Fitting a minibinder to the surface of XerC

The surface covered by this minibinder combined a short helical stretch, a loop and several strands of the site-specific recombinase XerC from Mycobacteriales. The binder had 68 residues arranged in three helices. All structures and binding outcomes described here were computational estimates, and none was measured.

Target sequence: MTASPAISDADRIAAAQAYIDALASHDASKVPFAPGCTRVEVGLKTGFSGNHLRRSLNRGMQYRVIRSVTAPEFTIDGDTVRARFDLSTKPSLAGRRVGAHIDETFLIPADDPAGRAQIHHIRANIRPFLTR

Starting binder sequence: VTYEEFIKLFDDVMDEAEALDSEEEKARRAEFRRSRREQIRAFFEANGDIKDERKIEYLIVLVLQSLR

Structure prediction before any mutation:
Amino acid sequence: MTASPAISDADRIAAAQAYIDALASHDASKVPFAPGCTRVEVGLKTGFSGNHLRRSLNRGMQYRVIRSVTAPEFTIDGDTVRARFDLSTKPSLAGRRVGAHIDETFLIPADDPAGRAQIHHIRANIRPFLTR
Amino acid sequence: VTYEEFIKLFDDVMDEAEALDSEEEKARRAEFRRSRREQIRAFFEANGDIKDERKIEYLIVLVLQSLR
Repeated sequence: MTASPAISDADRIAAAQAYIDALASHDASKVPFAPGCTRVEVGLKTGFSGNHLRRSLNRGMQYRVIRSVTAPEFTIDGDTVRARFDLSTKPSLAGRRVGAHIDETFLIPADDPAGRAQIHHIRANIRPFLTR
Repeated sequence: VTYEEFIKLFDDVMDEAEALDSEEEKARRAEFRRSRREQIRAFFEANGDIKDERKIEYLIVLVLQSLR
């Protein structure tokens, strides 16, 4: 009988960071989705598997307008990594940049059986804004 | 914010989102895009120029939801 070492907070944060980077890069090849990963956005299930989510990030219309993301503020609560950050979009309104405040949680267990950080569930809340 | 300024945002958002789509993919979305454009026009027709930041944010949500 052996116990696997717990997956570090840093590795779990890096997994969440990889997802957030893919929002702007549109390349989700390095995002460590668990095969059964799901996603809910503003109460609507929008992701049904790791493969589906990878395709969504790579090809989704909503991600193509993203210009950049800010450095996330991460907090850890049990198996959940919470990220708060902003994104900006390529279009503007009357010279003001259109963006969104993102509050997102990632289920990334410290005791994942694969022995590495994987994302099992994503919950996102999205609030648009204009720059001053 | 005038209708002209806002409809430019909508068109710019949709154009950017569709930039890599084939003409067939754009055609499949075209009726939805026209319908949403009409929604925006009707909103400005009913309200005139919009200064209220909360209404502007609502309209931006409407545009962003068009990408879903």

The target's helical stretch contributed M61, Q62, R64 and V65, its loop K90 through A94, and its strands residues such as T89, V98 and P128. Each variant was compared with the parent sequence, meaning the best design up to that point.

The substitution L9W, in the binder's first helix, was far superior by the score. Leucine had rested against target P91, L93 and V98. Tryptophan kept these partners and added S92, although binder V1 lost touch with target L93. The broad aromatic ring probably covered the loop more fully, and this variant became the parent sequence.

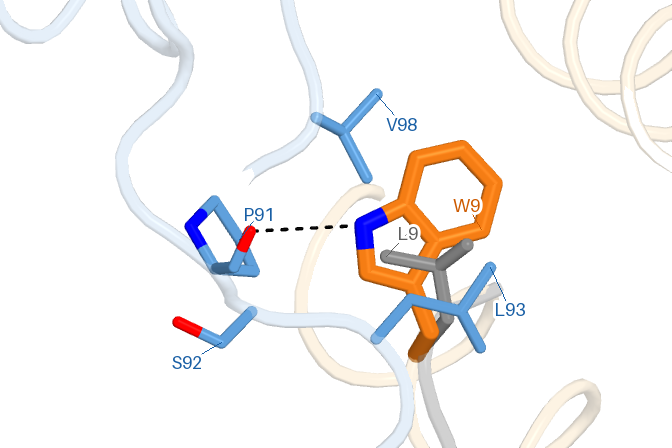
L9W beside target P91, S92, L93 and V98, with the old side chain in gray, the new one in orange and target residues in blue. Dashes in these pictures mark polar contacts in a single prediction; the text goes by what most predictions agree on, which may be fewer bonds.

R29K/E53Q/I60T, spanning the second and third helices, was inferior by the score and was set aside. Lysine 29 still touched target M61 but put its positive charge near target R64. Glutamine 53 gave up a salt bridge to target R96, and threonine 60 only grazed the surface where isoleucine had packed against target V98 and P128. Any of these changes could have outweighed a new contact between binder I56 and target L130.

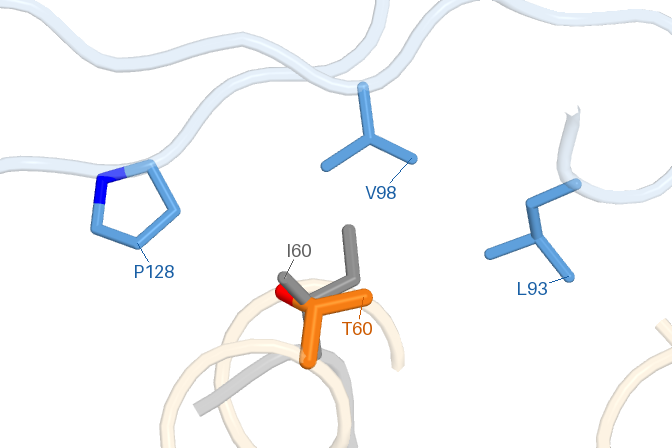
I60T with target L93, V98 and P128.

E16I, in the first helix, came out about level with the parent sequence and was not kept. Isoleucine preserved the packing against target V65 and K90 and reached P91, but could not form glutamate's salt bridge to K90. The added nonpolar contact may have roughly paid for the lost charge pair.

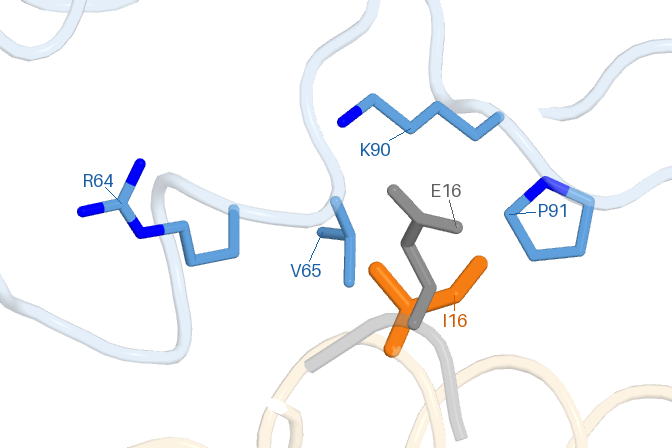
E16I with target R64, V65, K90 and P91.

With L64F in the third helix, the binder was superior by the score. Leucine had made no consistent contact with the target, whereas phenylalanine lay against strand residues T89 and V98. The larger side chain apparently bridged a gap, and it was carried forward.

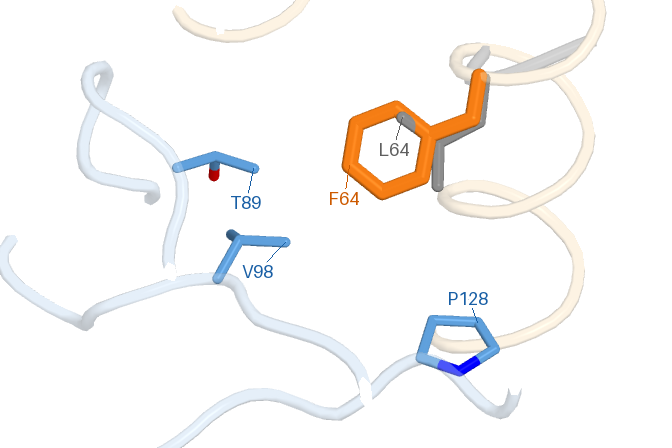
L64F near target T89, V98 and P128.

R29V/I60M proved far inferior by the score, leaving the parent sequence unchanged. Valine 29 maintained the contact with target M61, methionine 60 added target L130 to V98 and P128, and binder F64 reached P128 too. However, binder W9 lost a hydrogen bond to the backbone of target P91. The binder may have shifted on the loop, though the contacts did not fully explain so large a drop.

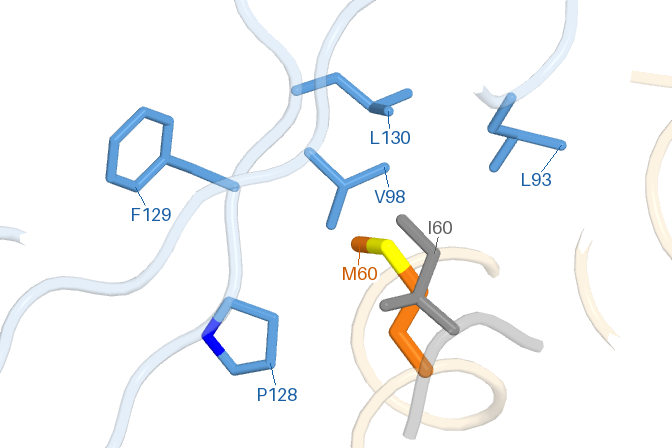
I60M among target L93, V98, P128, F129 and L130.

I60M/F64G was far inferior by the score and was dropped. In the parent sequence, these third-helix positions together covered target T89, V98 and P128, but the variant could not be placed reliably on the target. Glycine removed the aromatic ring and tends to destabilize helices, a plausible cost that could not be separated from that of methionine.

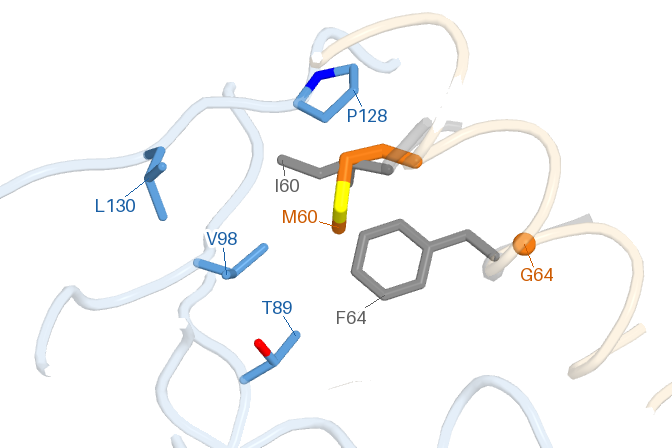
I60M/F64G laid onto the earlier design's pose, with target T89, V98, P128 and L130.

D21L, in the loop after the binder's first helix, made little difference to the score and was not adopted. Aspartate's salt bridge to target R64 gave way to leucine packing against target M61. Binder L20 gained contact with R64, while binder A17 lost its backbone hydrogen bond to that arginine and binder L67 left M61. The gains and losses seemed to cancel.

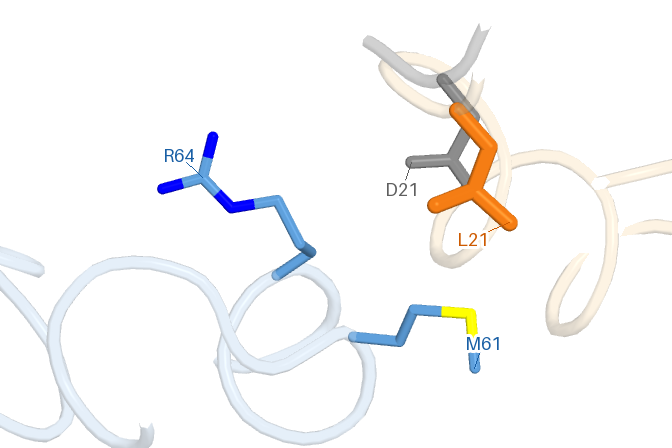
D21L with target M61 and R64.

The variant E16I/E57L/V61T was superior by the score and became the parent sequence. Isoleucine 16 again traded a salt bridge for contact with target P91. In the third helix, leucine 57 settled against target P128 and F129, where glutamate had only brushed P128. Threonine 61 largely withdrew from that proline, and binder I60 exchanged it for target L93. Since E16I alone had been neutral earlier, the new hydrophobic packing at position 57 was a plausible explanation, but no variant isolated it.

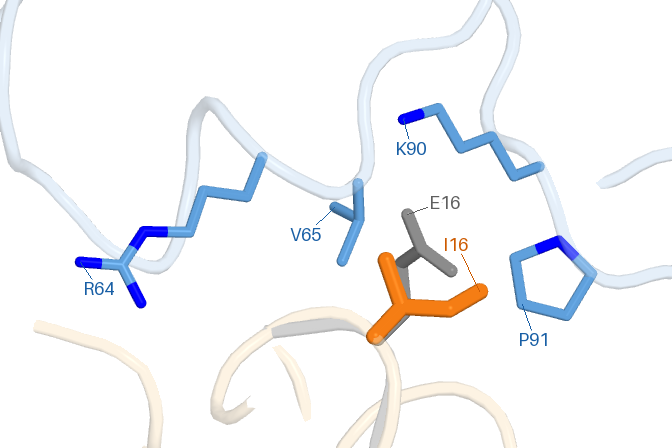
E16I alongside target R64, V65, K90 and P91.

V13S/M14K/L20P, in the first helix and the following loop, was far inferior by the score and was discarded. Serine 13 barely reached target P91, which valine had packed against, and positions 14 and 20 lost their faint contacts with target M61 and R64, respectively. Binder D12 also left P91, and binder A17 and D21 lost their polar bonds to R64, although binder I60 and F64 gained target P128. Such widespread losses suggested that this stretch of the binder had been displaced.

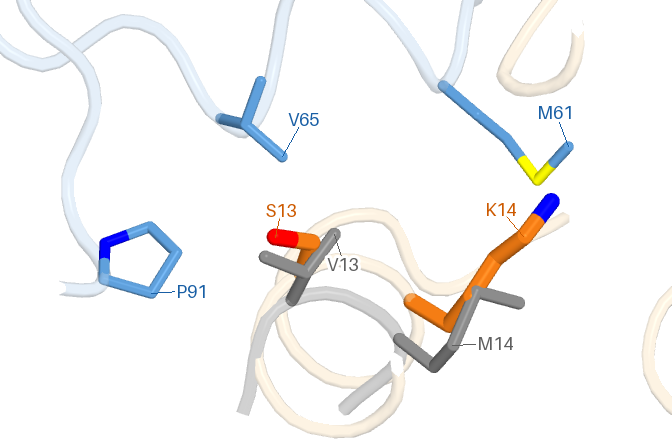
V13S and M14K with target M61, V65 and P91.

For D12V/I56H, the result was far inferior by the score, so the parent sequence stood. Valine 12 touched target P91 as aspartate had, and histidine 56, in the third helix, firmed up a marginal contact with target L130. The salt bridge from binder E53 to target R96 disappeared. That loss may have mattered, as may valine's modest helix propensity, but the size of the decline was hard to read from the contacts.

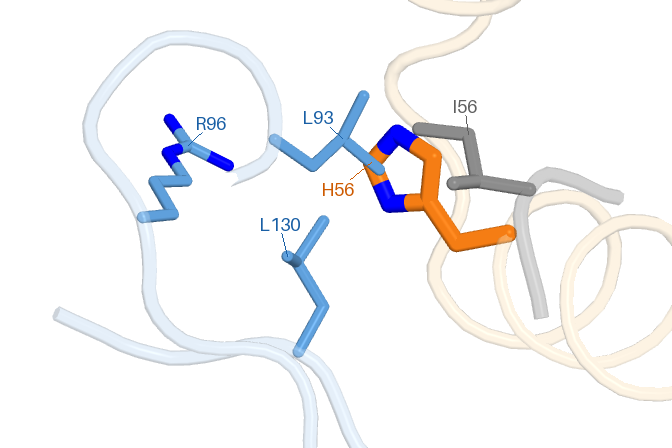
I56H near target L93, R96 and L130.

L57Y left the score essentially where it was. Tyrosine met the same target residues as leucine, P128 and F129, and binder I60 regained P128. The ring seemed to offer no advantage over an aliphatic side chain here, and leucine stayed.

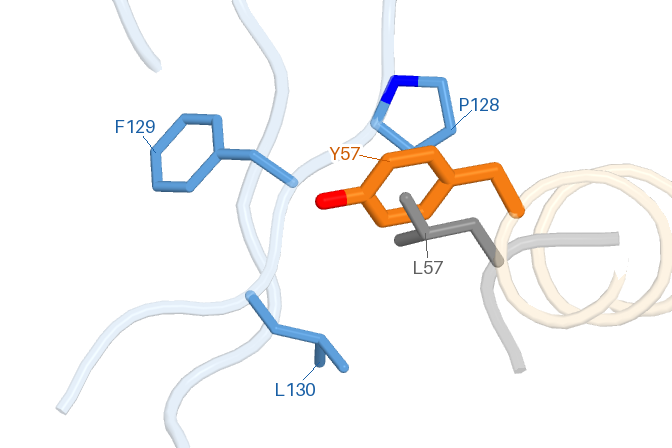
L57Y with target P128, F129 and L130.

W9F/D21L was superior by the score, and both substitutions were carried forward. Phenylalanine retained tryptophan's contacts with target P91, S92, L93 and V98, while leucine 21 surrendered the salt bridge to target R64 and only skimmed target M61. As with D21L alone, binder L20 met R64, and binder A17 and L67 lost their links to R64 and M61, respectively. Binder F64 also gained target P128. The earlier neutral result for D21L hinted that the smaller ring fitted better, though that comparison involved a different parent sequence.

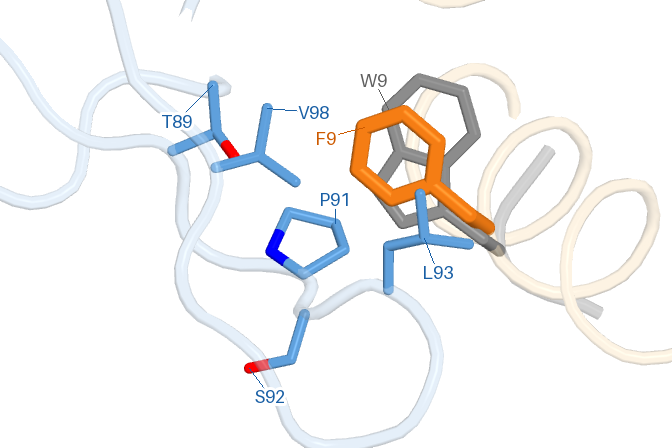
W9F among target T89, P91, S92, L93 and V98.

F6Y/F9N/F64I turned out far inferior by the score and was rejected. No dependable bound arrangement was predicted. Binder F6 had rested on target L93, F9 on the loop and V98, and F64 on T89, V98 and P128. Making the first two positions more polar while shrinking the third probably undermined the hydrophobic center of the interface, although the individual effects were unresolved.

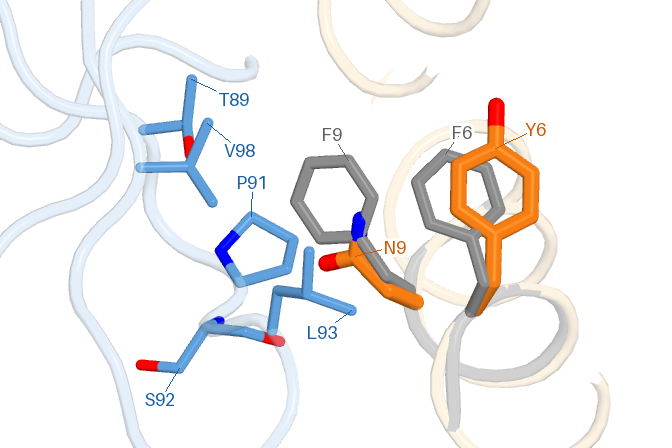
F9N and F6Y laid onto the earlier design's pose, with target T89, P91, S92, L93 and V98.

I60W, in the third helix, was far inferior by the score, and isoleucine was retained. It had contacted target L93 and V98, whereas tryptophan met V98, A100 and P128. Meanwhile, binder L57 lost target F129, and binder F64 lost V98 and P128. The bulky ring appeared to make its own contacts at the expense of its neighbors, which closer packing of binder L21 on target M61 did not offset.

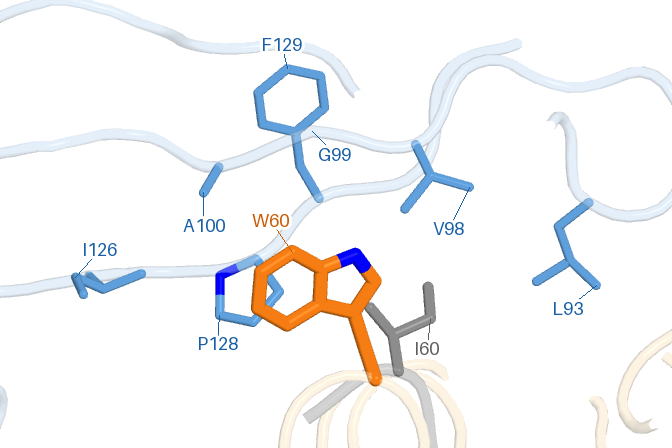
I60W with nearby target residues including L93, V98, A100, P128 and F129.

With I16M, the score was about the same, and the parent sequence did not change. Methionine lay against target V65, K90 and P91 just as isoleucine had, suggesting that this first-helix site tolerated different side-chain shapes.

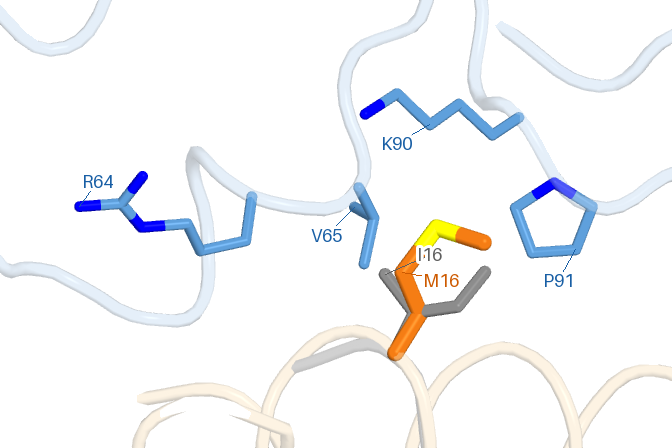
I16M with target R64, V65, K90 and P91.

L67M, near the end of the third helix, was comparable by the score and was not taken up. Both side chains contacted target Q62 and V65, and an extra contact between binder I16 and target R64 brought no evident benefit.

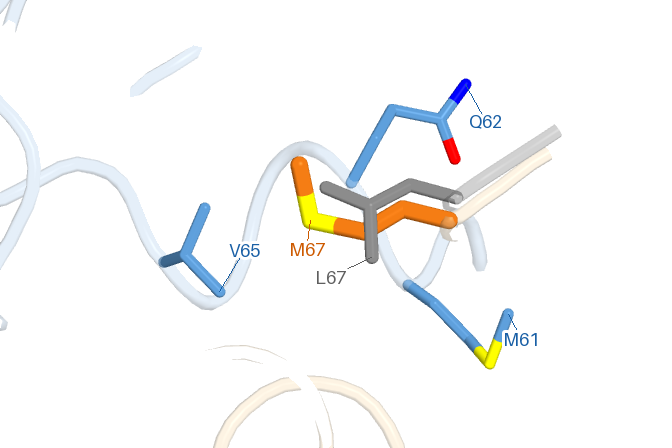
L67M beside target M61, Q62 and V65.

The best design overall carried L9F/E16I/D21L/E57L/V61T/L64F. It was far superior to the start by the score, and its interface was predicted with confidence.

Final binder sequence: VTYEEFIKFFDDVMDIAEALLSEEEKARRAEFRRSRREQIRAFFEANGDIKDERKILYLITLVFQSLR

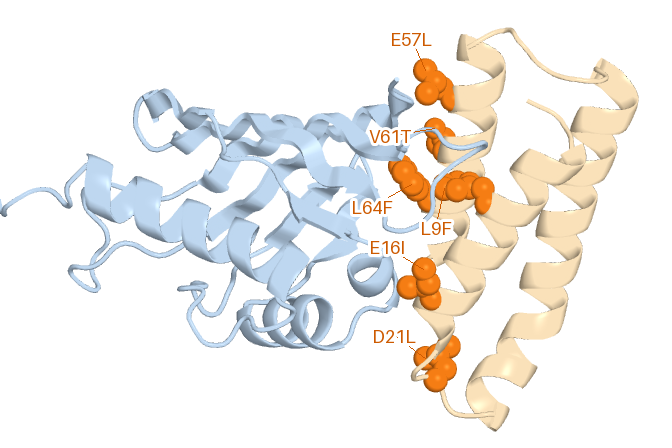
The whole final complex, with the target in pale blue, the binder in pale orange and side chains that differ from the start as orange spheres.

Against this target, the predictions favored well-fitted hydrophobic side chains across the loop and neighboring strands. The clearest preferences were for an aromatic ring at binder position 9, over target P91, S92, L93 and V98, and phenylalanine at position 64, over target T89, V98 and P128. Isoleucine suited position 60, since every variant that replaced it was inferior, although only tryptophan was tested alone. Leucine and tyrosine served about equally at position 57, near target F129. Binder F6 and V13 supported the packing on the loop, but their contributions were never isolated.

Toward the target's helical stretch, the predictions were more permissive. They accepted glutamate, isoleucine or methionine at binder position 16 and leucine or methionine at 67, and the salt bridges to target K90 and R64 could be exchanged for packing. They disfavored a bulky ring at position 60, combinations that put small or polar residues in place of the central hydrophobic ones, and the variants that lost the salt bridge from binder E53 to target R96.